The target was the hydrogenase maturation nickel metallochaperone HypA from Nitrospira sp.

Target sequence: MHELQLLQQVVRIVDEQCRKFPDHKLSMIHLTIGSHSHLASHSLEELQDTFQFASKGTSLESATLKIHTHVTHGTCQSCHTSLTYLSDALSCSQCGSVDISWDAHPELVITGLEFLERTIR

Starting binder sequence: PLILSIELNPEGYDEERDEAIFNAILRLRDSDGREYEVRGKYLVREDGARLLFDSPEQAERYLEAIQ

Backbone model:
């Protein structure tokens, strides 16, 4: 619930930025989410449906949302094994240590906004 | 001008203003192809969002980039 609200907040942010470019129409939004993000626990269909609902009445209503996943990696500080973030397993799969250094990544990145010109000549 | 990316990290919530707070890094390209990095915060309410810049220099960069 709260995590889908985050997507609604992203829509409001993008809408505010689109207002700065009134001569262009937003056509596509590229969104990259980290595998550690709460948004990553939802299916692509849930995210697309939430976006469509939240975008009604905004400049984003006719835009396409493209969702990309960034796999979050880490290193066990006890045995130095390379690890992939799994939301239900927060200990090293090799040695059981909880001392893991996770690579920093923003929870959410808008990695691209694509526009069409309002007037085509 | 283009917005190349917007990095967002939740920072907190202001209960008195009913605003979610995000740290933001915007990367933009102006019409001459120059790229800018602008730092600020998005304050998000039910009725919309607004961007506060980390400094007057950041606001100036933003205004230059969106021409």

All structures and binding effects described here were predicted by computation, and none was measured.

The first mutant changed binder leucine 8 to alanine, phenylalanine 22 to leucine, tyrosine 42 to histidine and alanine 49 to glycine, and was predicted to bind far more weakly than the starting design. All four original residues had lain against Ile13 in a target helix, and Tyr42 had hydrogen-bonded to target Gln17. No reliable complex emerged, possibly because shrinking them together stripped away nonpolar surface.

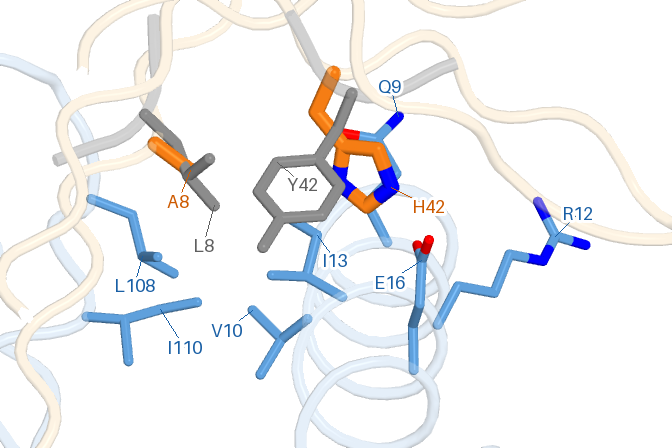
Leucine 8 to alanine and tyrosine 42 to histidine near target Ile13, Glu16 and Leu108, with old side chains gray, new ones orange and target residues blue. In every panel, a dashed line is a polar contact in that particular model; the discussion ignores those that don't recur across predictions.

Changing leucine 4 to aspartate in the starting design also gave much weaker predicted binding. Leu4, in the binder's first strand, had only grazed target Ile110, Thr111 and Gly112, which hardly explained why the mutant could not be placed reliably. Aspartate's low strand propensity may have contributed.

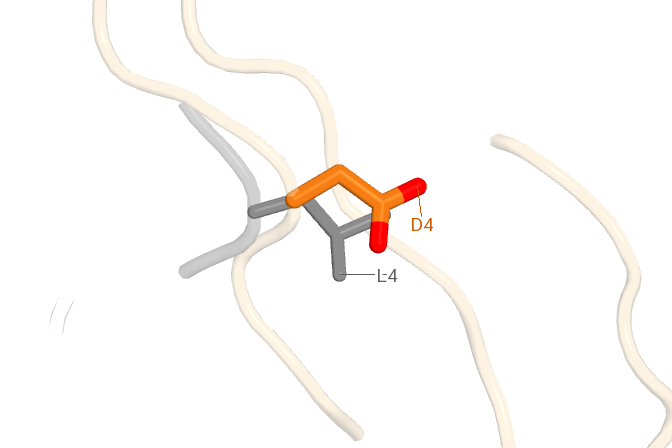
Leucine 4 to aspartate, laid onto the earlier pose.

A mutant combining leucine 2 to phenylalanine, glutamate 11 to glycine, arginine 45 to asparagine and phenylalanine 53 to tyrosine was predicted to bind more tightly and became the incumbent, the best design so far. Phe2 now brushed target Leu113 and Glu114, and Tyr53 brushed target Lys20. Position 11 stayed clear of the target, and position 45 still grazed its Arg12. Binder Ile3 gained backbone pairing with target Leu113 and Tyr42 a hydrogen bond to target Glu16, although Leu8 lost its pairing with target Leu108. No single substitution could be credited.

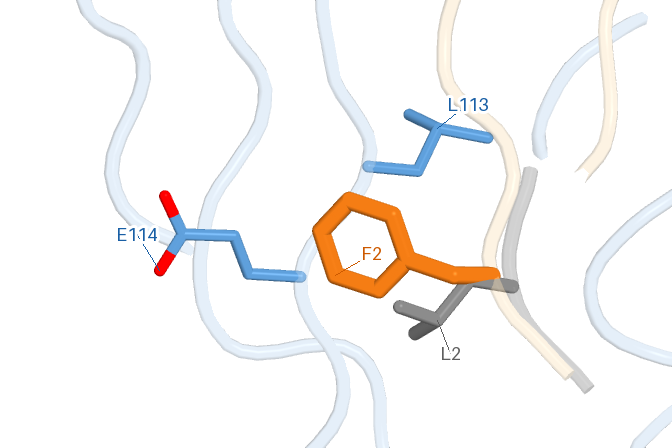
Leucine 2 to phenylalanine beside target Leu113 and Glu114.

With phenylalanine 22 to valine, leucine 26 to glutamate, glutamate 46 to isoleucine and tyrosine 62 to arginine, predicted binding was far weaker than the incumbent's. Val22 touched target Ile13 instead of Leu6 and Gln9, and the two newly gained hydrogen bonds disappeared. Glu26 and Arg62 both bonded to target Gln17, but Arg62, in the binder's helix, put positive charge near target Lys20, a plausible source of repulsion.

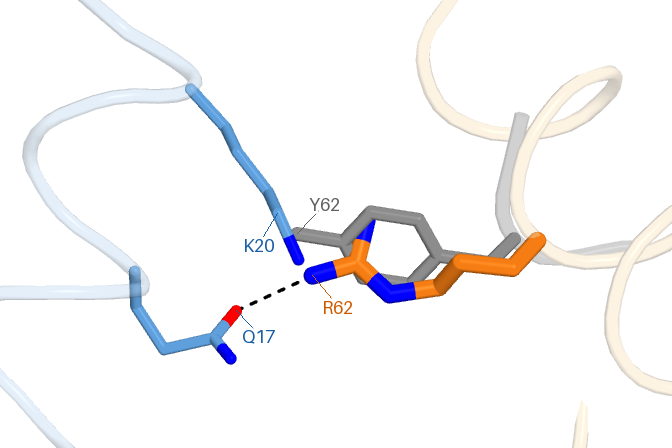
Tyrosine 62 to arginine beside target Gln17 and Lys20.

The substitution of valine 44 to isoleucine weakened predicted binding. In the binder's third strand, both side chains rested on target Gln9, Arg12 and Ile13. The contacts thus offered no explanation, though the extra carbon may have crowded a snug site.

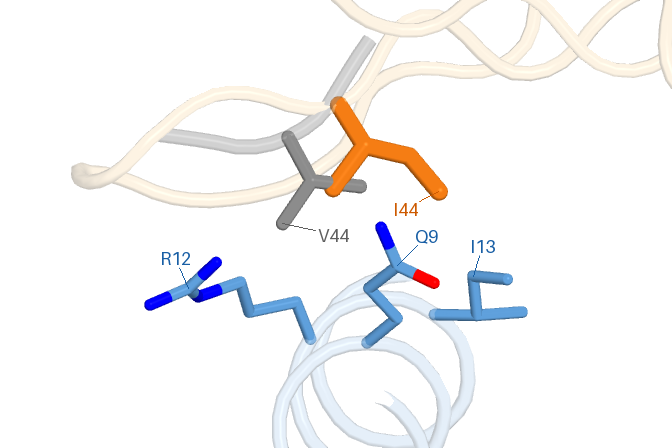
Valine 44 to isoleucine against target Gln9, Arg12 and Ile13.

Glutamate 7 to tyrosine, tyrosine 42 to arginine, glutamate 46 to tyrosine and tyrosine 53 to arginine together gave a mutant expected to bind far more weakly. Its placement was uncertain. Of the replaced residues, only Tyr42 had been closely engaged, covering target Ile13 and bonding to Glu16 and Gln17, so its loss was a likely but unproven cause.

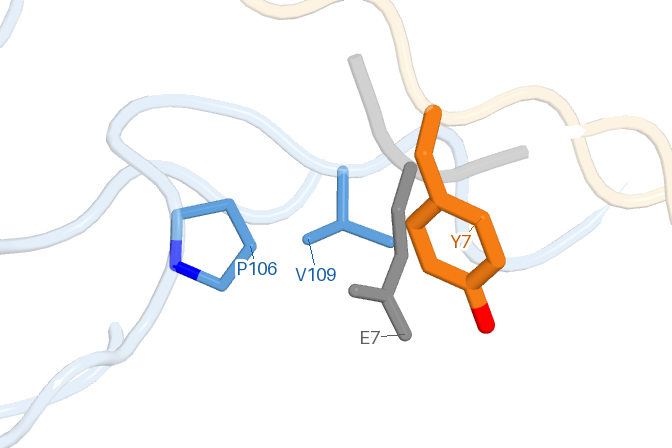
Glutamate 7 to tyrosine, laid onto the earlier pose near target Pro106 and Val109.

Proline 1 to tyrosine, leucine 8 to arginine, valine 44 to glycine and alanine 49 to proline likewise left predicted binding much weaker. No dependable complex was obtained. Pro1 had touched target Phe21, and the other three had met target Ile13. Arginine brought charge to that nonpolar patch, while glycine and proline generally destabilize strands.

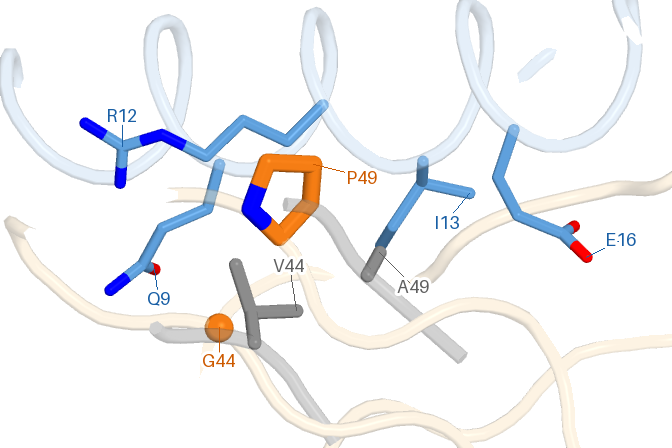
Alanine 49 to proline and valine 44 to glycine, laid onto the earlier pose near target Arg12 and Ile13.

Changing leucine 26 to isoleucine, in the second strand, left predicted binding about the same, and the incumbent was retained. Either isomer only skimmed target Gln17. Binder Tyr42 gained packing on that glutamine as Tyr62 lost it, and Tyr42 gave up its bond to target Glu16.

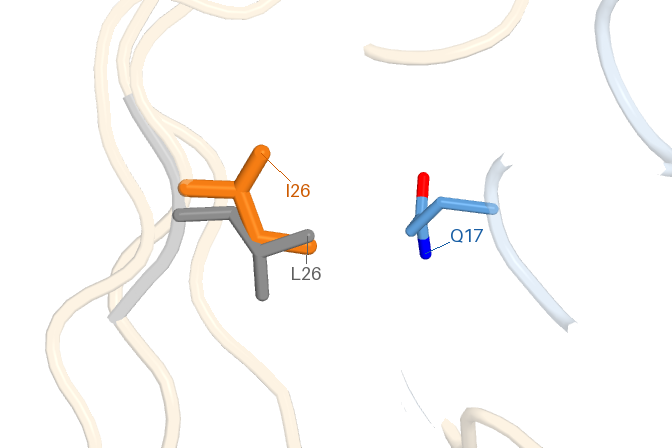
Leucine 26 to isoleucine near target Gln17.

The isoleucine 3 to tyrosine mutant was predicted to bind more tightly and became the new incumbent. Ile3 had contacted target Gln17, Phe21 and Leu113, pairing with the Leu113 backbone, whereas Tyr3 lay against target Glu114. Binder Leu4 took over the Leu113 pairing and packed against target Gln17, Leu113 and Phe115. Binder Phe2 settled against target Phe21 and His24 and paired with the Phe115 backbone. The gain probably came from this shift in strand register, which extended the pairing and seated an aromatic ring among target rings, despite lost packing by binder Pro1 and Tyr62.

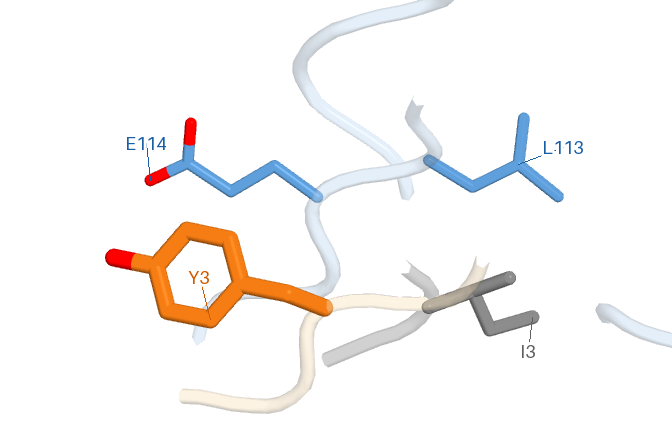
Isoleucine 3 to tyrosine near target Leu113 and Glu114, with the old binder laid onto the new pose.

On this incumbent, leucine 26 to isoleucine made predicted binding far weaker. Position 26 again only skimmed target Gln17, but nearby binder Leu28 lost contact with target Phe21, and Tyr3 reached toward target Thr111 and Gly112. These changes did not clearly account for the size of the loss, but the substitution's effect evidently depended on its background.

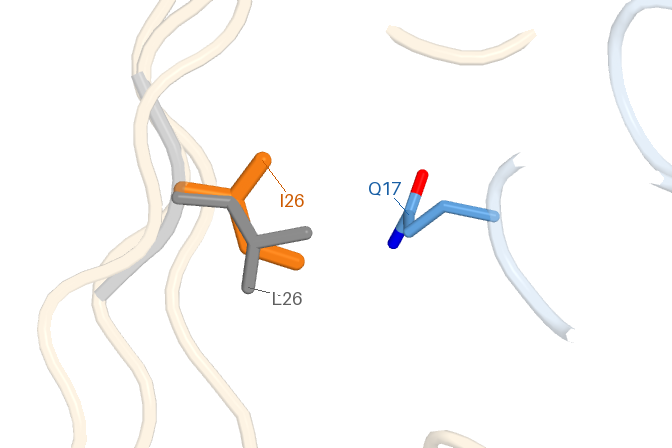
Leucine 26 to isoleucine in the Tyr3 background, near target Gln17.

Much weaker binding was also predicted for phenylalanine 2 to alanine. The ring had nestled among target Phe21, His24 and Phe115, whereas Ala2 merely grazed target Leu113 and lacked the backbone bond to Phe115. Binder Leu4 and Leu28 lost packing too, suggesting that the ring anchored this end of the interface.

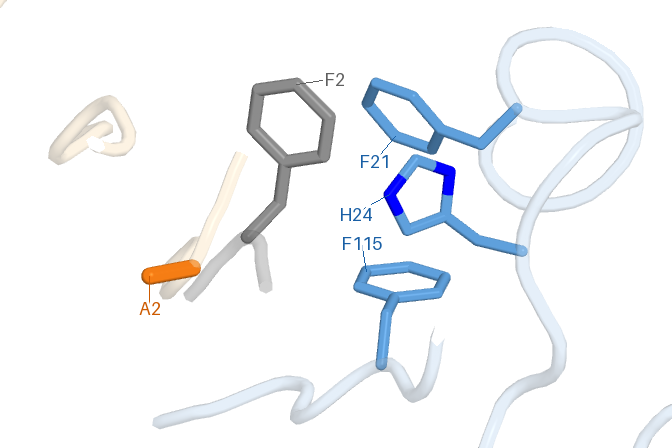
Phenylalanine 2 to alanine with target Phe21, His24 and Phe115.

The serine 55 to aspartate mutant was predicted to bind more weakly. Neither residue in this binder loop made lasting contact with the target, so any effect was presumably indirect. Binder Leu28 again left target Phe21, and Tyr3 approached target Thr111 and Gly112.

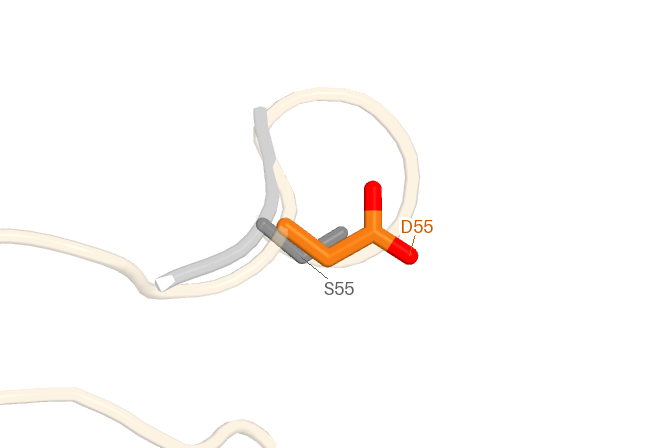
Serine 55 to aspartate, with no target residue close enough to draw.

Combining serine 5 to methionine, tyrosine 42 to leucine, glycine 48 to aspartate and alanine 49 to methionine sharply weakened predicted binding. The mutant had no reliable placement. Ser5 had touched target Thr111, and Gly48 and Ala49 had sat by target Arg12, where larger side chains may not have fitted. Leucine also lacked the hydroxyl with which Tyr42 could bond to target Glu16 and Gln17.

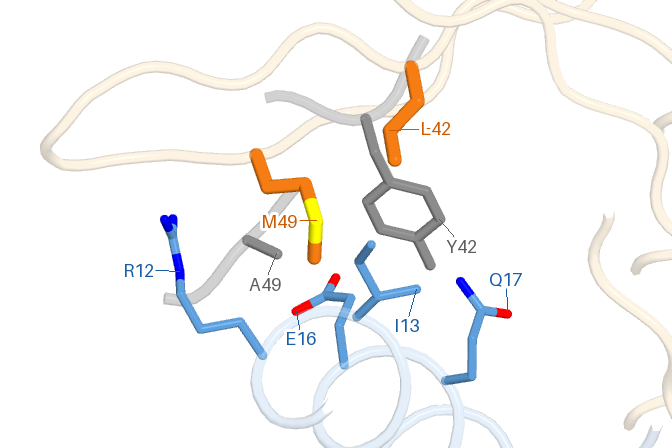
Alanine 49 to methionine and tyrosine 42 to leucine with target Arg12, Ile13, Glu16 and Gln17.

A mutant carrying phenylalanine 2 to tryptophan, glutamate 7 to lysine, leucine 28 to tyrosine and glutamate 46 to glutamine was predicted to bind far more weakly. Trp2 kept the same target neighbors but lost the backbone bond to Phe115, and binder Leu4 lost its packing there. Lys7 met target Val109 instead of Pro106, while Tyr28 stayed on target Phe21. Two enlarged side chains beside Phe21 may have disturbed the strand pairing.

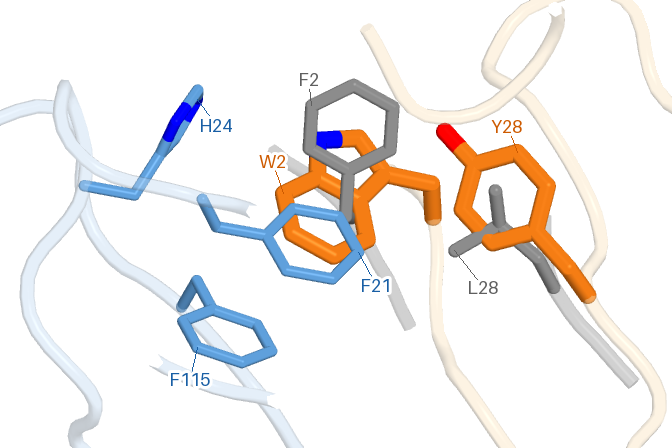
Phenylalanine 2 to tryptophan and leucine 28 to tyrosine with target Phe21, His24 and Phe115.

Predicted binding weakened when leucine 4 was changed to arginine. Arg4 gave up the leucine's packing and its backbone bond to target Leu113, only brushing target Thr111 and Gly112. Binder Tyr3 moved onto target Gln17 and Phe21, and Phe2 lost its hold on target Phe21 and Phe115. The strand appeared to slip back toward its earlier register, perhaps to avoid burying a charge.

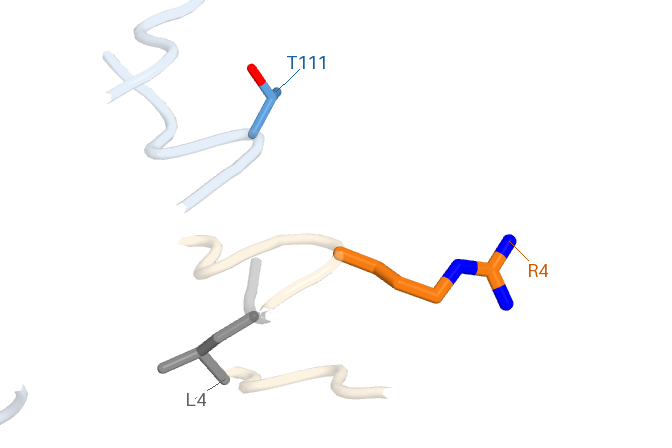
Leucine 4 to arginine near target Thr111, with the old binder laid onto the new pose.

Made alone, phenylalanine 2 to tryptophan gave weaker predicted binding. Trp2 still touched target Phe21 and His24, retained the backbone bond to Phe115 and added a hydrogen bond to His24, but no longer packed against Phe115. The bulkier ring apparently fitted this site less well.

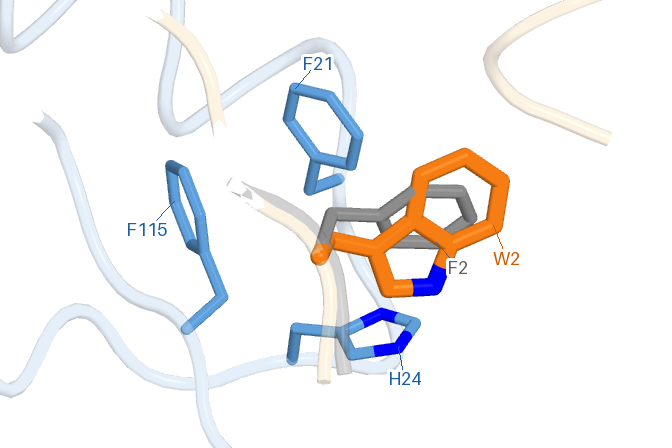
Phenylalanine 2 to tryptophan with target Phe21, His24 and Phe115.

Tyrosine 3 to phenylalanine, leucine 4 to tyrosine, tyrosine 42 to tryptophan and glutamate 46 to alanine produced a mutant predicted to bind much more weakly. Phe3 shifted to target Thr111 and Gly112, Tyr4 paired with target Gly112 instead of Leu113, and Phe2 lost its backbone bond. Trp42 packed against the target helix without the tyrosine's hydrogen bonds. Both the altered pairing and the missing polar contacts could have contributed.

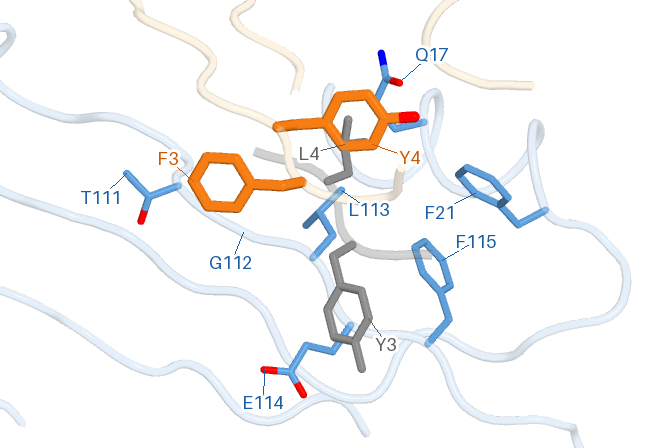
Leucine 4 to tyrosine and tyrosine 3 to phenylalanine with target Gln17, Phe21 and the strand from Thr111 to Phe115.

The best design overall was the incumbent carrying Phe2, Tyr3, Gly11, Asn45 and Tyr53. It had a confidently modelled interface and was predicted to bind far more tightly than the starting design.

Final binder sequence: PFYLSIELNPGGYDEERDEAIFNAILRLRDSDGREYEVRGKYLVNEDGARLLYDSPEQAERYLEAIQ

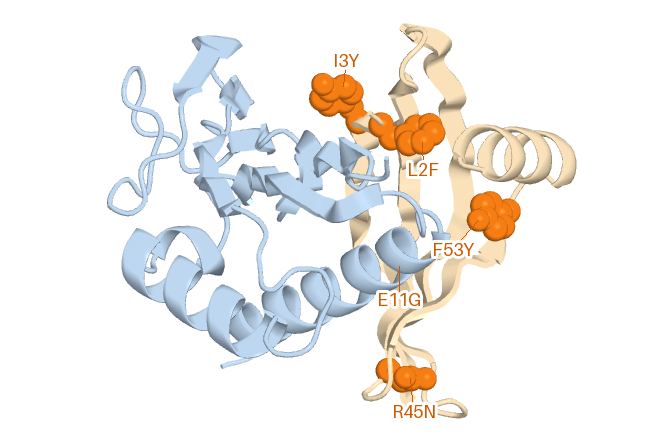
The final complex, with the target pale blue, the binder pale orange and side chains differing from the start as orange spheres.

The predictions favored a binder strand paired with the target backbone at Ile110, Leu113 and Phe115. Along it, position 2 did best with phenylalanine among target Phe21, His24 and Phe115, rather than alanine or tryptophan. Tyrosine at position 3 appeared to set the register, and position 4 favored leucine over charged residues.

Against the target helix, the favored design placed nonpolar Leu8, Phe22, Val44 and Ala49 around Ile13, with Tyr42 bonding to target Glu16 and Gln17 and Tyr62 to Gln17. Only Val44 was tested alone, and it was preferred to isoleucine. The predictions argued against extensively resizing or charging this cluster, putting glycine or proline at positions 44 and 49, and, less certainly, placing positive charge near target Lys20. They also favored keeping Leu26 and Ser55, although these made little or no contact with the target.